Mutating a minibinder against a SnoaL-like protein

The target was a SnoaL-like domain-containing protein from Actinomycetes.

Target sequence: MSHARISEALRALVFEPEPGLDLQQILDRYYAPDYTHRSDGKTQQRDEFTEMVARIRGEVTEGTVTVLDEIRSGDTYAERHTFHITLKDGSTQHREVTIFGTFTEDGRFRHLSETGFSIDPDETGYTIGE

Starting binder sequence: SEEMRRLLEEYLRYKGTGGFNEILAEVEIRRYLRADPRLADYLRRFLRARTPEEKIAVLREVLRQ

Backbone model:
């Protein structure tokens, strides 16, 4: 059974959204109705998460995500990735994120828990695993 | 001002979390600082700050004005 991938969800929601497609339609494709999102000690219910996504979609003008590691074991999922974004005001963000989570039976995310940190903008081509 | 206090409180809530909420809090701060030419030096200092503590220090100075 195929399952959601965090990097694909990020591209669809924020980095490469299809013009004219409704945000709720995209969210329903990747996230369960009872989805919860945890980031460094704060947990959002799905409606709070949706509001946050809507806000960040409105600020990002360009973005990419690069998957560094990805594993699945049963209904447990983990992905480590970096992302680079440019915002409307011209500022940039470079982050490395590690995410653990679980799937529903239909392959959507039920819960994701993430932690991350800023990386140096001059750290281009940052590669782990060699 | 009361708006700068609100923005600082929001930043303190999300600083160091690494997520989109921290990014959004910083966006709102930059928007506020950019809207007033009298705050241009504060904006420059905020953009150059490398730690949350440095950013907080800048915002506290703005709040004292």
């Amino acid at each position: 059974m195929s399952h959601a991938r965090i990097s694909e969800a990020l591209r669809a929601l924020v980095f490469e959204p299809e013009p004219g497609l409704d945000l709720q339609q995209i969210l329903d494709r990747y996230y369960a109705p009872d989805y919860t999102h945890r980031s460094d000690g704060k947990t959002q219910q799905r409606d709070e998460f949706t509001e946050m996504v809507a806000r960040i979609r409105g600020e990002v003008t360009e973005g990419t995500v690069t998957v560094l590691d990805e594993i699945r074991s049963g209904d447990t999922y983990a992905e480590r990735h970096t992302f680079h974004i440019t915002l409307k005001d011209g500022s940039t963000q470079h982050r490395e994120v590690t995410i653990f989570g679980t799937f529903t039976e239909d392959g959507r995310f039920r819960h994701l828990s993430e932690t991350g940190f800023s990386i140096d903008p001059d750290e281009t081509g940052y590669t782990i695993g060699e | 001002s009361e708006e700068m206090r609100r923005l600082l409180e929001e930043y303190l809530r999300y600083k160091g979390t690494g997520g989109f909420n921290e990014i959004l809090a910083e966006v709102e701060i930059r928007r506020y600082l950019r809207a007033d030419p009298r705050l241009a030096d504060y904006l420059r200092r905020f953009l150059r700050a490398r730690t949350p503590e440095e950013k907080i220090a800048v915002l506290r100075e703005v709040l004292r004005q």

All structures and binding effects described here were inferred by computation, and none was measured.

The first trial applied p.Gly16Lys/p.Gly19Glu/p.Ile23Trp/p.Glu26Tyr to the starting binder, the initial baseline. In the binder's loop, Gly16 had no steady partner and Gly19 grazed target Ser39, Arg95 and Glu114. In helix 2, Ile23 lay against a patch including target Ile56, Phe83 and Ile85, and Glu26 hydrogen-bonded to target Gln93. Of the two designs, the better predicted binder was the baseline, by far. The variant could not be placed reliably, perhaps because the larger side chains crowded the site.

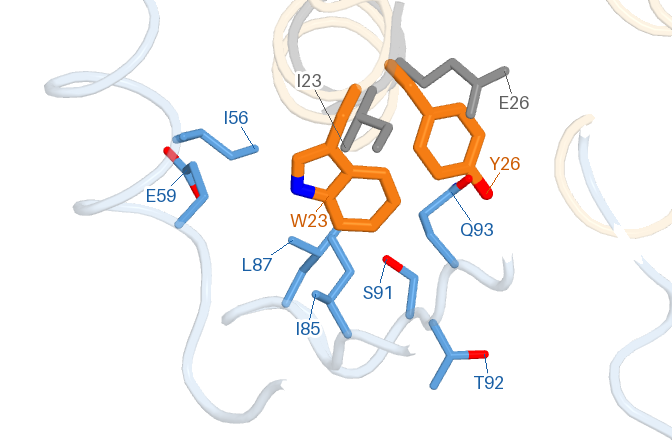
Mutations p.Ile23Trp/p.Glu26Tyr overlaid on the earlier pose, with old side chains gray, new ones orange, and target residues, including Ile56, Ile85 and Gln93, blue. Each close-up shows one of several predicted models, with close polar atoms joined by dashes; a bond that most other predictions lack is treated as absent in the text.

Trial 2 made p.Gly19Glu/p.Arg31His, changing the same loop glycine and a helix 2 arginine that formed a salt bridge with target Glu59. Incorporating the pair was predicted to reduce affinity sharply. No dependable pose emerged. Glutamate may have been repelled by target Glu114, and the mostly neutral histidine would poorly replace a salt bridge.

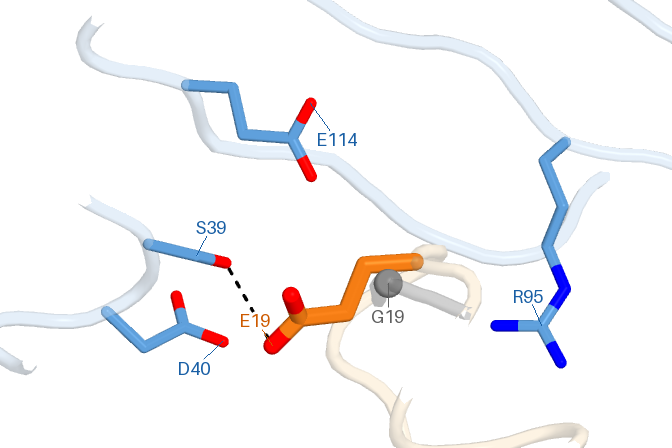
Mutation p.Gly19Glu with target Ser39, Asp40, Arg95 and Glu114.

Trial 3, p.Ile23Ser/p.Val27Ser, replaced the isoleucine on the hydrophobic patch and a helix 2 valine resting against target Glu59. With these adopted, the target was expected to be held more weakly. The binder shifted, its Ser23 only brushing target Gln93 and its Ser27 hydrogen-bonding to target Glu59 and Asp89. The new polar contacts apparently did not repay the lost nonpolar packing.

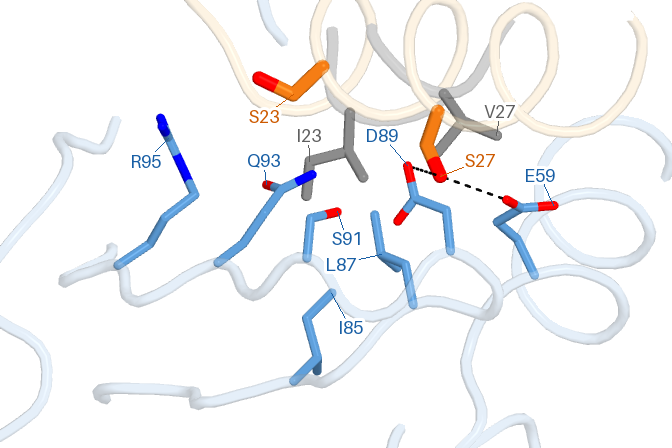
Mutations p.Ile23Ser/p.Val27Ser with target Glu59, Asp89 and Gln93.

Trial 4, p.Ile23Thr/p.Arg34Lys, changed that isoleucine and a helix 2 arginine paired with target Asp89. Between baseline and variant, the better predicted binder was the baseline. Binder Thr23 hydrogen-bonded to target Gln93 and Arg95 but did not reach Phe83 or Ile85, while binder Lys34 found no steady partner. Either loss could have been responsible.

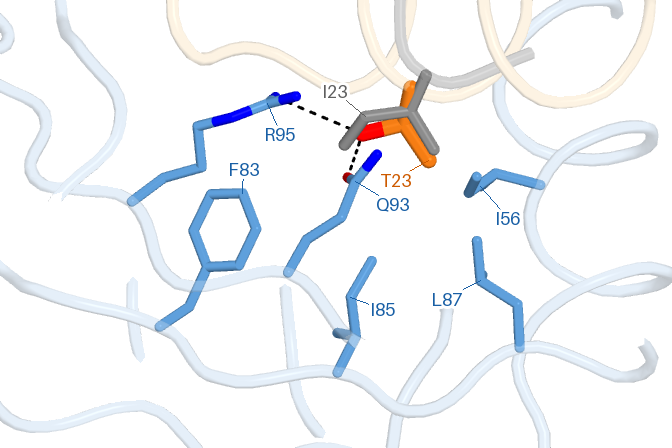
Mutation p.Ile23Thr with target Phe83, Ile85, Gln93 and Arg95.

Trial 5 made p.Asn21Gln/p.Leu47Arg. Binder Asn21, in helix 2, touched target Met52, and Leu47, in binder helix 3, had no lasting target contact. Incorporating both was predicted to boost affinity, and the variant became the baseline. Gln21 kept target Met52 and added packing and a backbone hydrogen bond with Asp40, while binder Arg47 hydrogen-bonded to target Ser91. The longer side chains plausibly widened the interface, although binder Ile23 lost target Leu87.

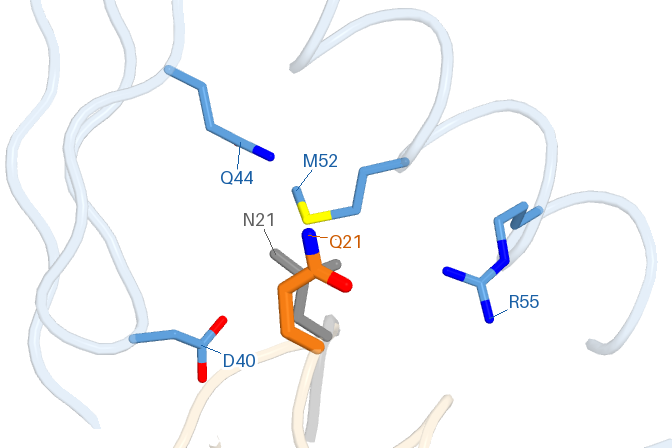
Mutation p.Asn21Gln with target Asp40, Gln44 and Met52.

Trial 6 made p.Tyr14Met/p.Leu24Tyr/p.Glu26Gln/p.Arg31Tyr. Tyr14, in binder helix 1, leaned on target Asp40 and Lys42. In helix 2, Leu24 met target Arg55 and Ile56, Glu26 skimmed target Gln93, and Arg31 paired with target Glu59. With this set adopted, the modelled hold on the target was far weaker. The complex had no convincing arrangement, possibly reflecting disturbed packing and the missing salt bridge.

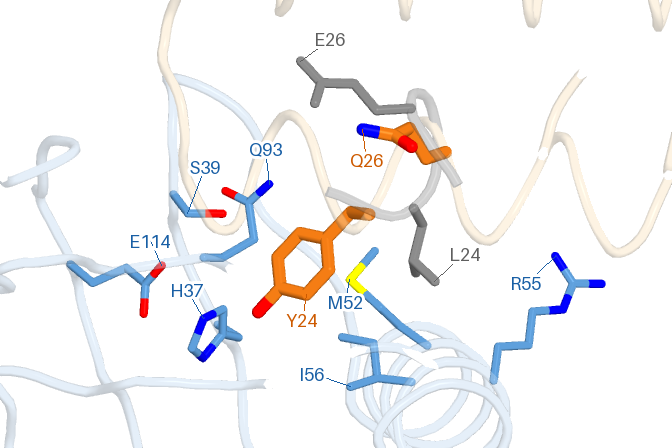
Mutations p.Leu24Tyr/p.Glu26Gln with target Arg55, Ile56 and Gln93.

Trial 7 made p.Ile23Tyr/p.Glu28Lys in helix 2, where Ile23 now contacted target Gln93 and Arg95, and Glu28 sat near the like charge of target Glu59. The better predicted binder of the two was the baseline, by a wide margin. The variant's position was uncertain. Lysine should have eased the repulsion, so the bulky tyrosine was a plausible but unproven cause.

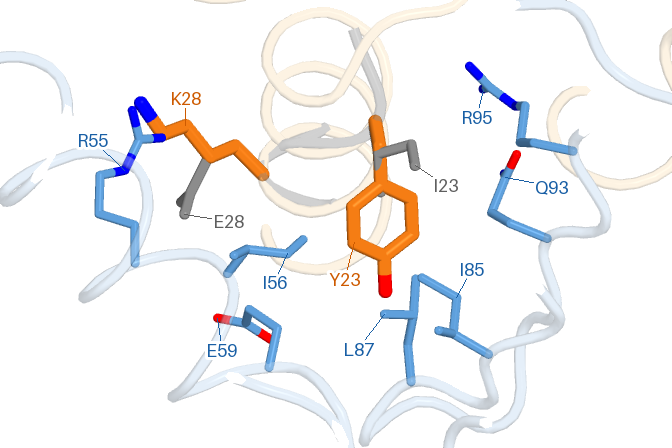
Mutations p.Ile23Tyr/p.Glu28Lys overlaid on the earlier pose, with target Glu59, Gln93 and Arg95.

Trial 8 made p.Tyr14Phe/p.Glu22Asn/p.Arg31Lys/p.Arg34Trp. Binder Tyr14 lay against target Asp40 and Lys42. Along helix 2, Glu22 and Arg31 formed salt bridges with target Arg95 and Glu59 respectively, and Arg34 grazed target Asp89. Incorporating these mutations reduced the computed affinity. Lys31 kept its bridge, but Phe14 retained only target Lys42, Asn22 merely hydrogen-bonded to target Arg95, and Trp34 had no steady partner. Binder Gly19 and Gln21 also let go of target Asp40, which may have contributed.

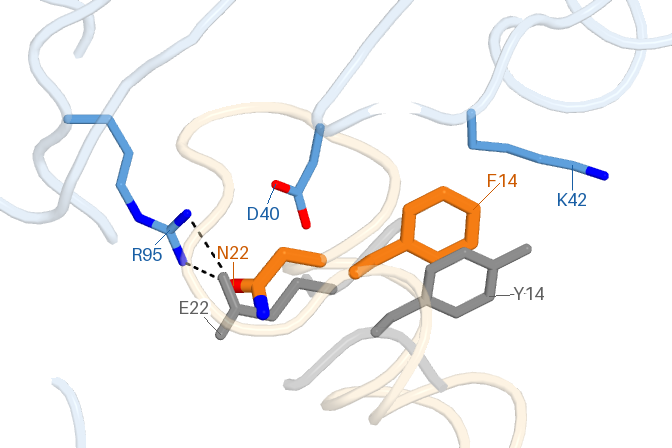
Mutations p.Tyr14Phe/p.Glu22Asn with target Asp40, Lys42 and Arg95.

Trial 9 made p.Gly19Tyr/p.Ile23Met/p.Glu26Gln/p.Glu28Asp. The binder's Gly19 backbone hydrogen-bonded to target Asp40, its Ile23 and Glu26 lay by target Gln93, and its Glu28 neighbored target Glu59. With these adopted, the target was expected to be held more weakly. Tyr19 reached target His81, Phe83, Val97 and Glu114, Met23 touched target Ile85 and Gln93, and Asp28 paired with target Arg55. However, binder residues 14, 17, 19 and 21 lost contacts with target Asp40, perhaps outweighing those gains.

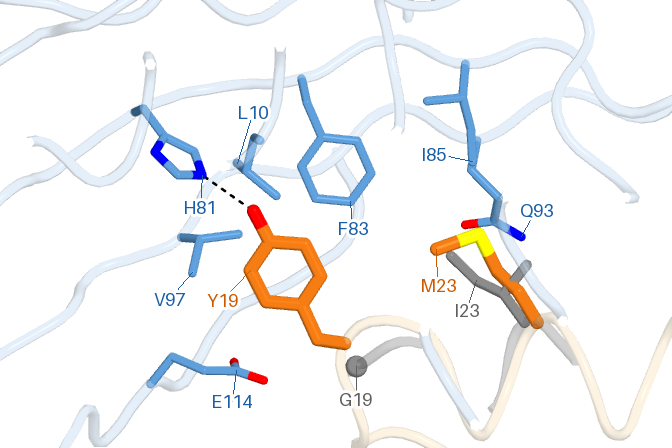
Mutations p.Gly19Tyr/p.Ile23Met with target His81, Phe83, Ile85 and Glu114.

Trial 10 made p.Lys15Ala/p.Phe20Pro/p.Leu39Asn/p.Ile56Val. Of these binder residues, only Phe20 steadily engaged the target, at the target's Leu10, Asp40, Met52, Ile56 and Phe83. Of the two designs, the better predicted binder was the variant, which became the baseline. Pro20 nestled against target Ser39, Met52 and Ile56, and binder Gly19 gained a backbone hydrogen bond to target Arg95. Proline often suits the start of a helix and may have steadied the turn into helix 2, though its effect was not isolated.

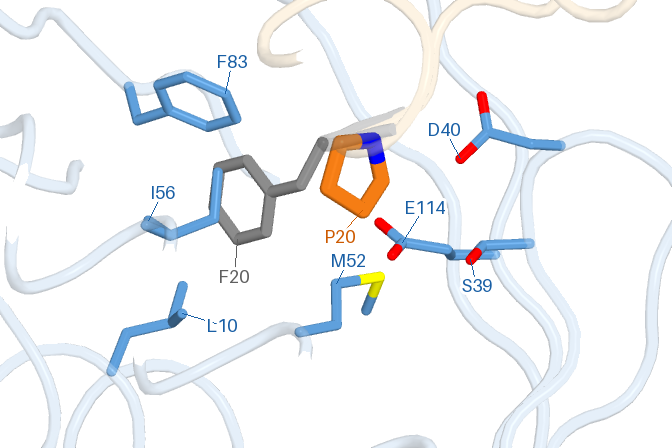
Mutation p.Phe20Pro with target Ser39, Met52, Ile56 and Phe83.

Trial 11 made p.Glu22Asp/p.Glu26Lys/p.Val27Pro/p.Arg47Glu. In the binder, Glu22 paired with target Arg95, Glu26 brushed target Gln93, Val27 touched target Glu59, and Arg47 now bound target Asp89. Incorporating the set was predicted to reduce affinity greatly. No reliable pose was found. A mid-helix proline could have distorted helix 2, and Glu47 would have brought a like charge toward target Asp89.

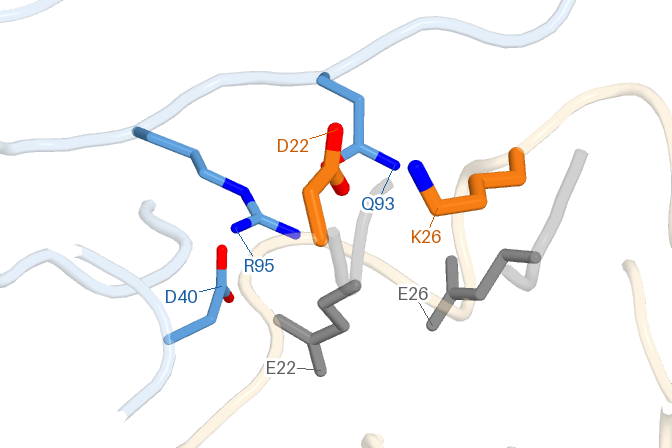
Mutations p.Glu22Asp/p.Glu26Lys overlaid on the earlier pose, with target Asp40, Gln93 and Arg95.

Trial 12 made p.Tyr14Trp/p.Thr17Val/p.Glu22Thr/p.Leu24Phe. Binder Tyr14 and loop residue Thr17 contacted target Asp40, Glu22 paired with target Arg95, and Leu24 met target Arg55 and Ile56. With these adopted, the target was expected to be held much more weakly. The variant lacked a trustworthy pose. Valine could not supply Thr17's hydrogen-bonding hydroxyl, nor threonine Glu22's charge, so lost polar anchors probably contributed.

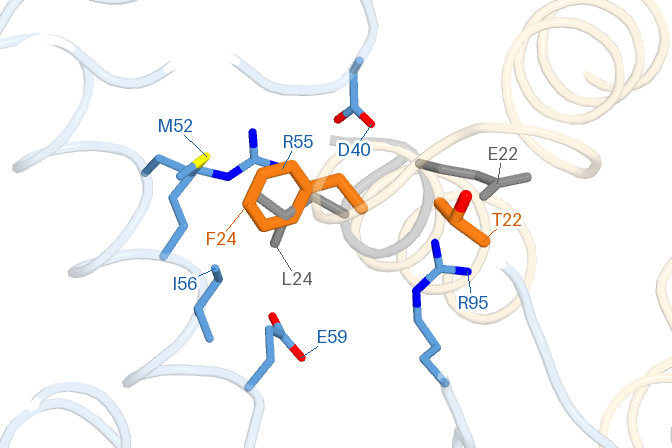
Mutations p.Glu22Thr/p.Leu24Phe with target Arg55, Ile56 and Arg95.

Trial 13 made p.Thr17Phe/p.Gly19Pro in the loop, where Thr17 hydrogen-bonded to target Asp40 and the Gly19 backbone to target Asp40 and Arg95. Of the pair of designs, the baseline was by far the better predicted binder. The variant's placement was unresolved. Proline has no backbone amide hydrogen and phenylalanine no hydroxyl, so the loop's hydrogen bonding likely suffered.

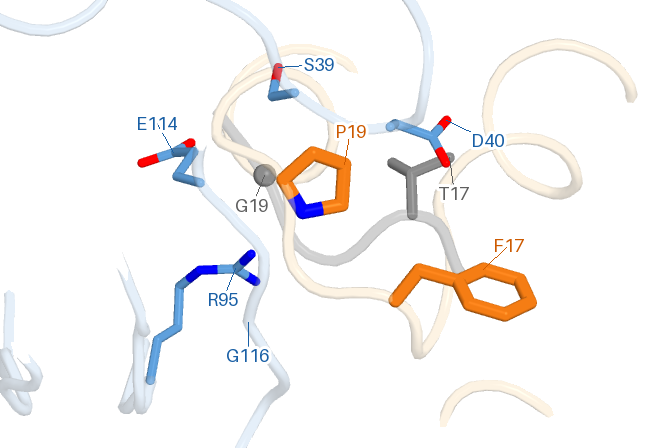
Mutations p.Thr17Phe/p.Gly19Pro with target Ser39, Asp40 and Arg95.

Trial 14 made p.Met4Ala/p.Gln21Met/p.Asp41Glu/p.Leu63Ala. Binder Gln21 contacted target Asp40 and Met52, while the others, in helices 1, 3 and 4, had no steady target partners. Incorporating them boosted the computed affinity, and all were carried into the baseline. Met21 made the same contacts as glutamine, so contacts alone did not explain the gain. A less polar side chain may have suited target Met52, or the other mutations may have helped.

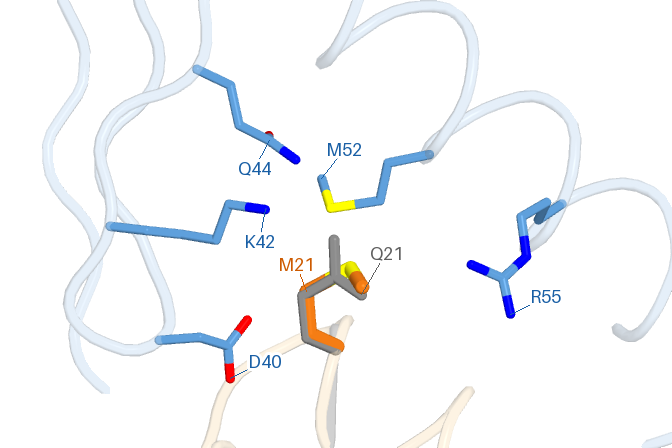
Mutation p.Gln21Met with target Asp40, Gln44 and Met52.

Trial 15 made p.Glu22Gln/p.Leu24Phe/p.Glu28Gln/p.Arg31Tyr. Binder Glu22 and Arg31 bridged to target Arg95 and Glu59, Leu24 lay on target Arg55 and Ile56, and Glu28 sat near target Glu59. With these adopted, the modelled grip on the target was far weaker. No credible complex resulted, plausibly because the charges behind those bridges were gone, although the larger Phe24 may also have fitted badly.

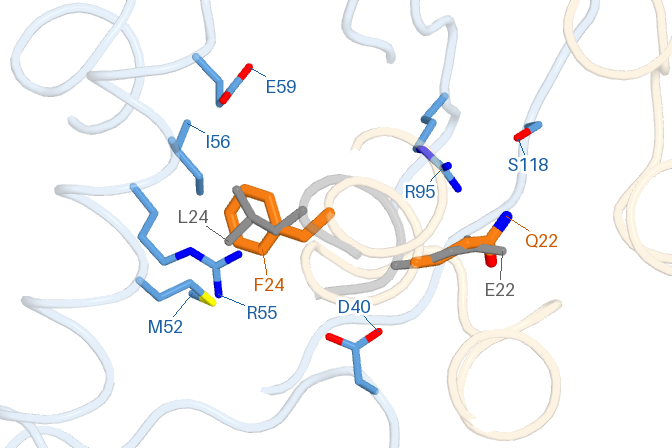
Mutations p.Glu22Gln/p.Leu24Phe with target Arg55, Ile56, Glu59 and Arg95.

Trial 16 made p.Pro20Trp/p.Met21Lys. The proline touched target Ser39, Met52 and Ile56, and the methionine target Asp40 and Met52. Between baseline and variant, the better predicted binder was the baseline. Trp20 reached target Ile56, Val60, Phe83 and Ile85, and Lys21 added target Gln44, but binder Gly19 lost its hydrogen bond to target Arg95. Loop geometry may have mattered more than extra hydrophobic contact.

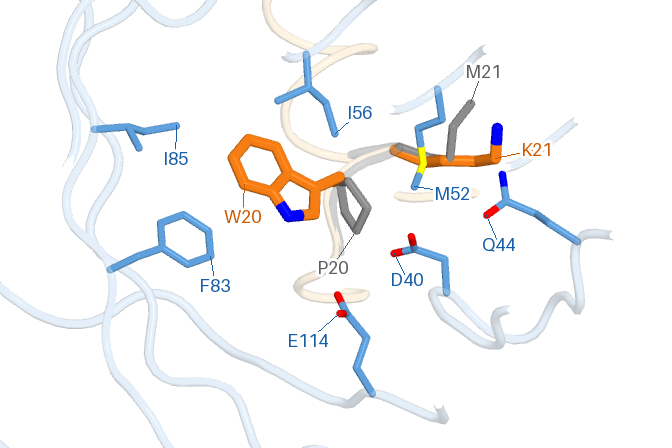
Mutations p.Pro20Trp/p.Met21Lys with target Gln44, Ile56, Phe83 and Ile85.

Trial 17 made p.Pro20Ala/p.Leu24Gly/p.Glu28Arg/p.Arg34His. Binder Pro20 and Leu24 both touched target Ile56, Glu28 lay near target Glu59, and Arg34 paired with target Asp89. Incorporating the set was predicted to reduce affinity steeply. The binder could not be positioned with confidence. Glycine removed a packing side chain and probably loosened helix 2, while histidine was unlikely to preserve the salt bridge.

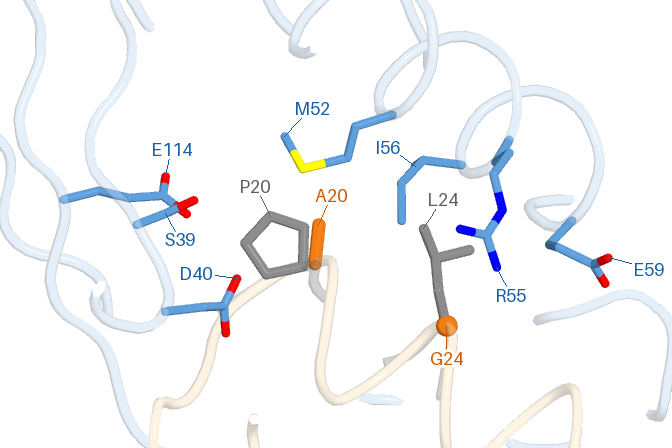
Mutations p.Pro20Ala/p.Leu24Gly overlaid on the earlier pose, with target Met52, Arg55 and Ile56.

Trial 18, p.Gly18Gln/p.Gly19Tyr, replaced loop glycines whose backbones hydrogen-bonded to target Arg95 and, for Gly19, target Asp40. With both adopted, the target was expected to be held far more weakly. Gln18 lay against target Lys42 and Gln44, and Tyr19 met target Ser39, Phe83 and Arg95. The glycines' hydrogen bonds vanished, along with binder Tyr14's packing and Thr17's bond to target Asp40, suggesting that the added bulk displaced the loop.

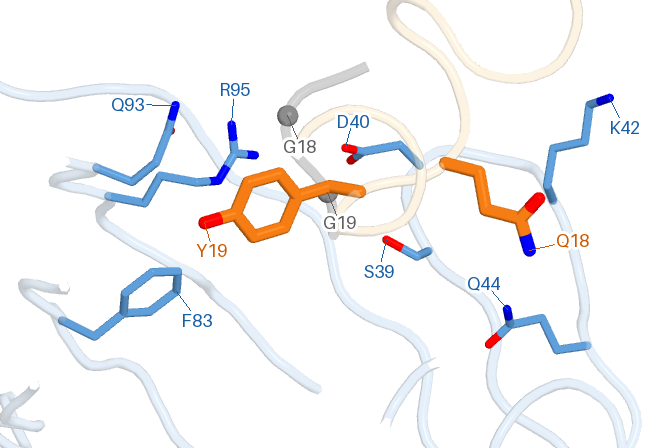
Mutations p.Gly18Gln/p.Gly19Tyr with target Lys42, Gln44, Phe83 and Arg95.

Trial 19 made p.Ala4Met/p.Pro20Tyr/p.Met21Asn/p.Glu28Ala. Binder Ala4 had no steady target contact, Pro20 and Met21 shared target Met52, and Glu28 neighbored target Glu59. Of the two designs, the baseline was much the better predicted binder. Tyr20 contacted target Leu10, Met52, Ile56 and Phe83, Asn21 hydrogen-bonded to target Asp40, and Ala28 had no partner. Target Lys42 lost binder Tyr14 and lay near the like charge of binder Arg13. Returning positions 4, 20 and 21 to roughly their starting chemistry may have undone earlier gains.

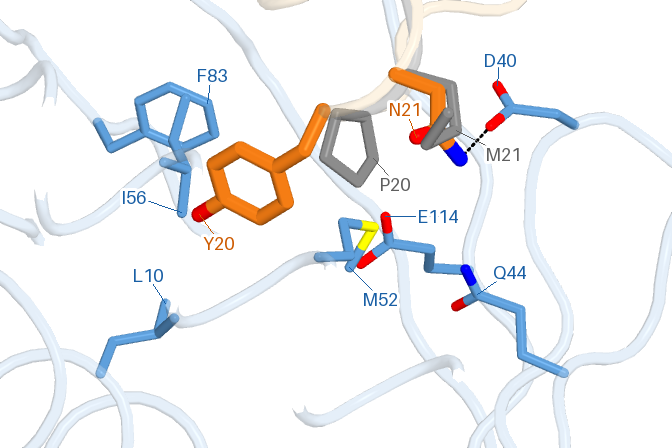
Mutations p.Pro20Tyr/p.Met21Asn with target Asp40, Met52, Ile56 and Phe83.

The best design overall came from trial 14 and built on trials 5 and 10. It was predicted to bind far better than the starting design, with a confidently modelled interface.

Final binder sequence: SEEARRLLEEYLRYAGTGGPMEILAEVEIRRYLRADPRNAEYLRRFRRARTPEEKVAVLREVARQ

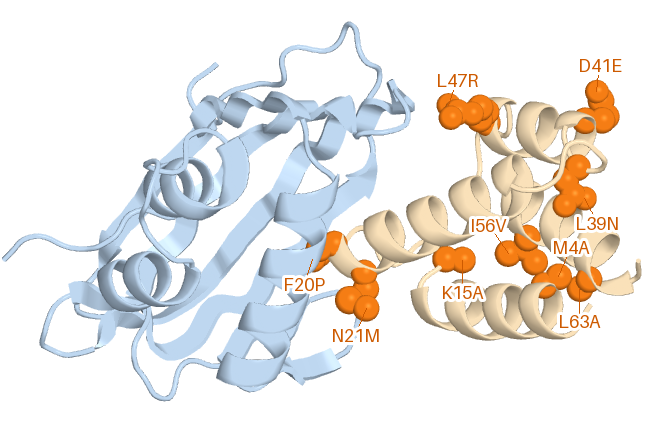
The final complex, with the target pale blue, the binder pale orange, and side chains differing from the start as orange spheres.

The predictions favored a compact binder loop hydrogen-bonded to target Asp40 and Arg95, with threonine at 17, glycines at 18 and 19, and Tyr14 alongside. In helix 2 they favored moderately sized nonpolar residues: Pro20 and Met21 against target Met52, Ile23 against target Phe83, Gln93 and Arg95, Leu24 against target Arg55 and Ile56, and Val27 against target Glu59. Complementary charges completed the interface, with binder Glu22 facing target Arg95, binder Arg31 facing target Glu59, and binder Arg30, Arg34 and Arg47 around target Asp89 and Ser91.

Because mutations always came in groups, preferences at single positions remained inferences. The predictions disfavored designs that replaced the glycines at binder positions 18 and 19, put aromatics at 23 or 24, returned one to 20, made 23 small and polar, placed glycine or proline mid-helix, or gave up salt bridges. New contacts did not improve predicted binding in any variant that also lost the loop's hydrogen bonds to target Asp40 or Arg95.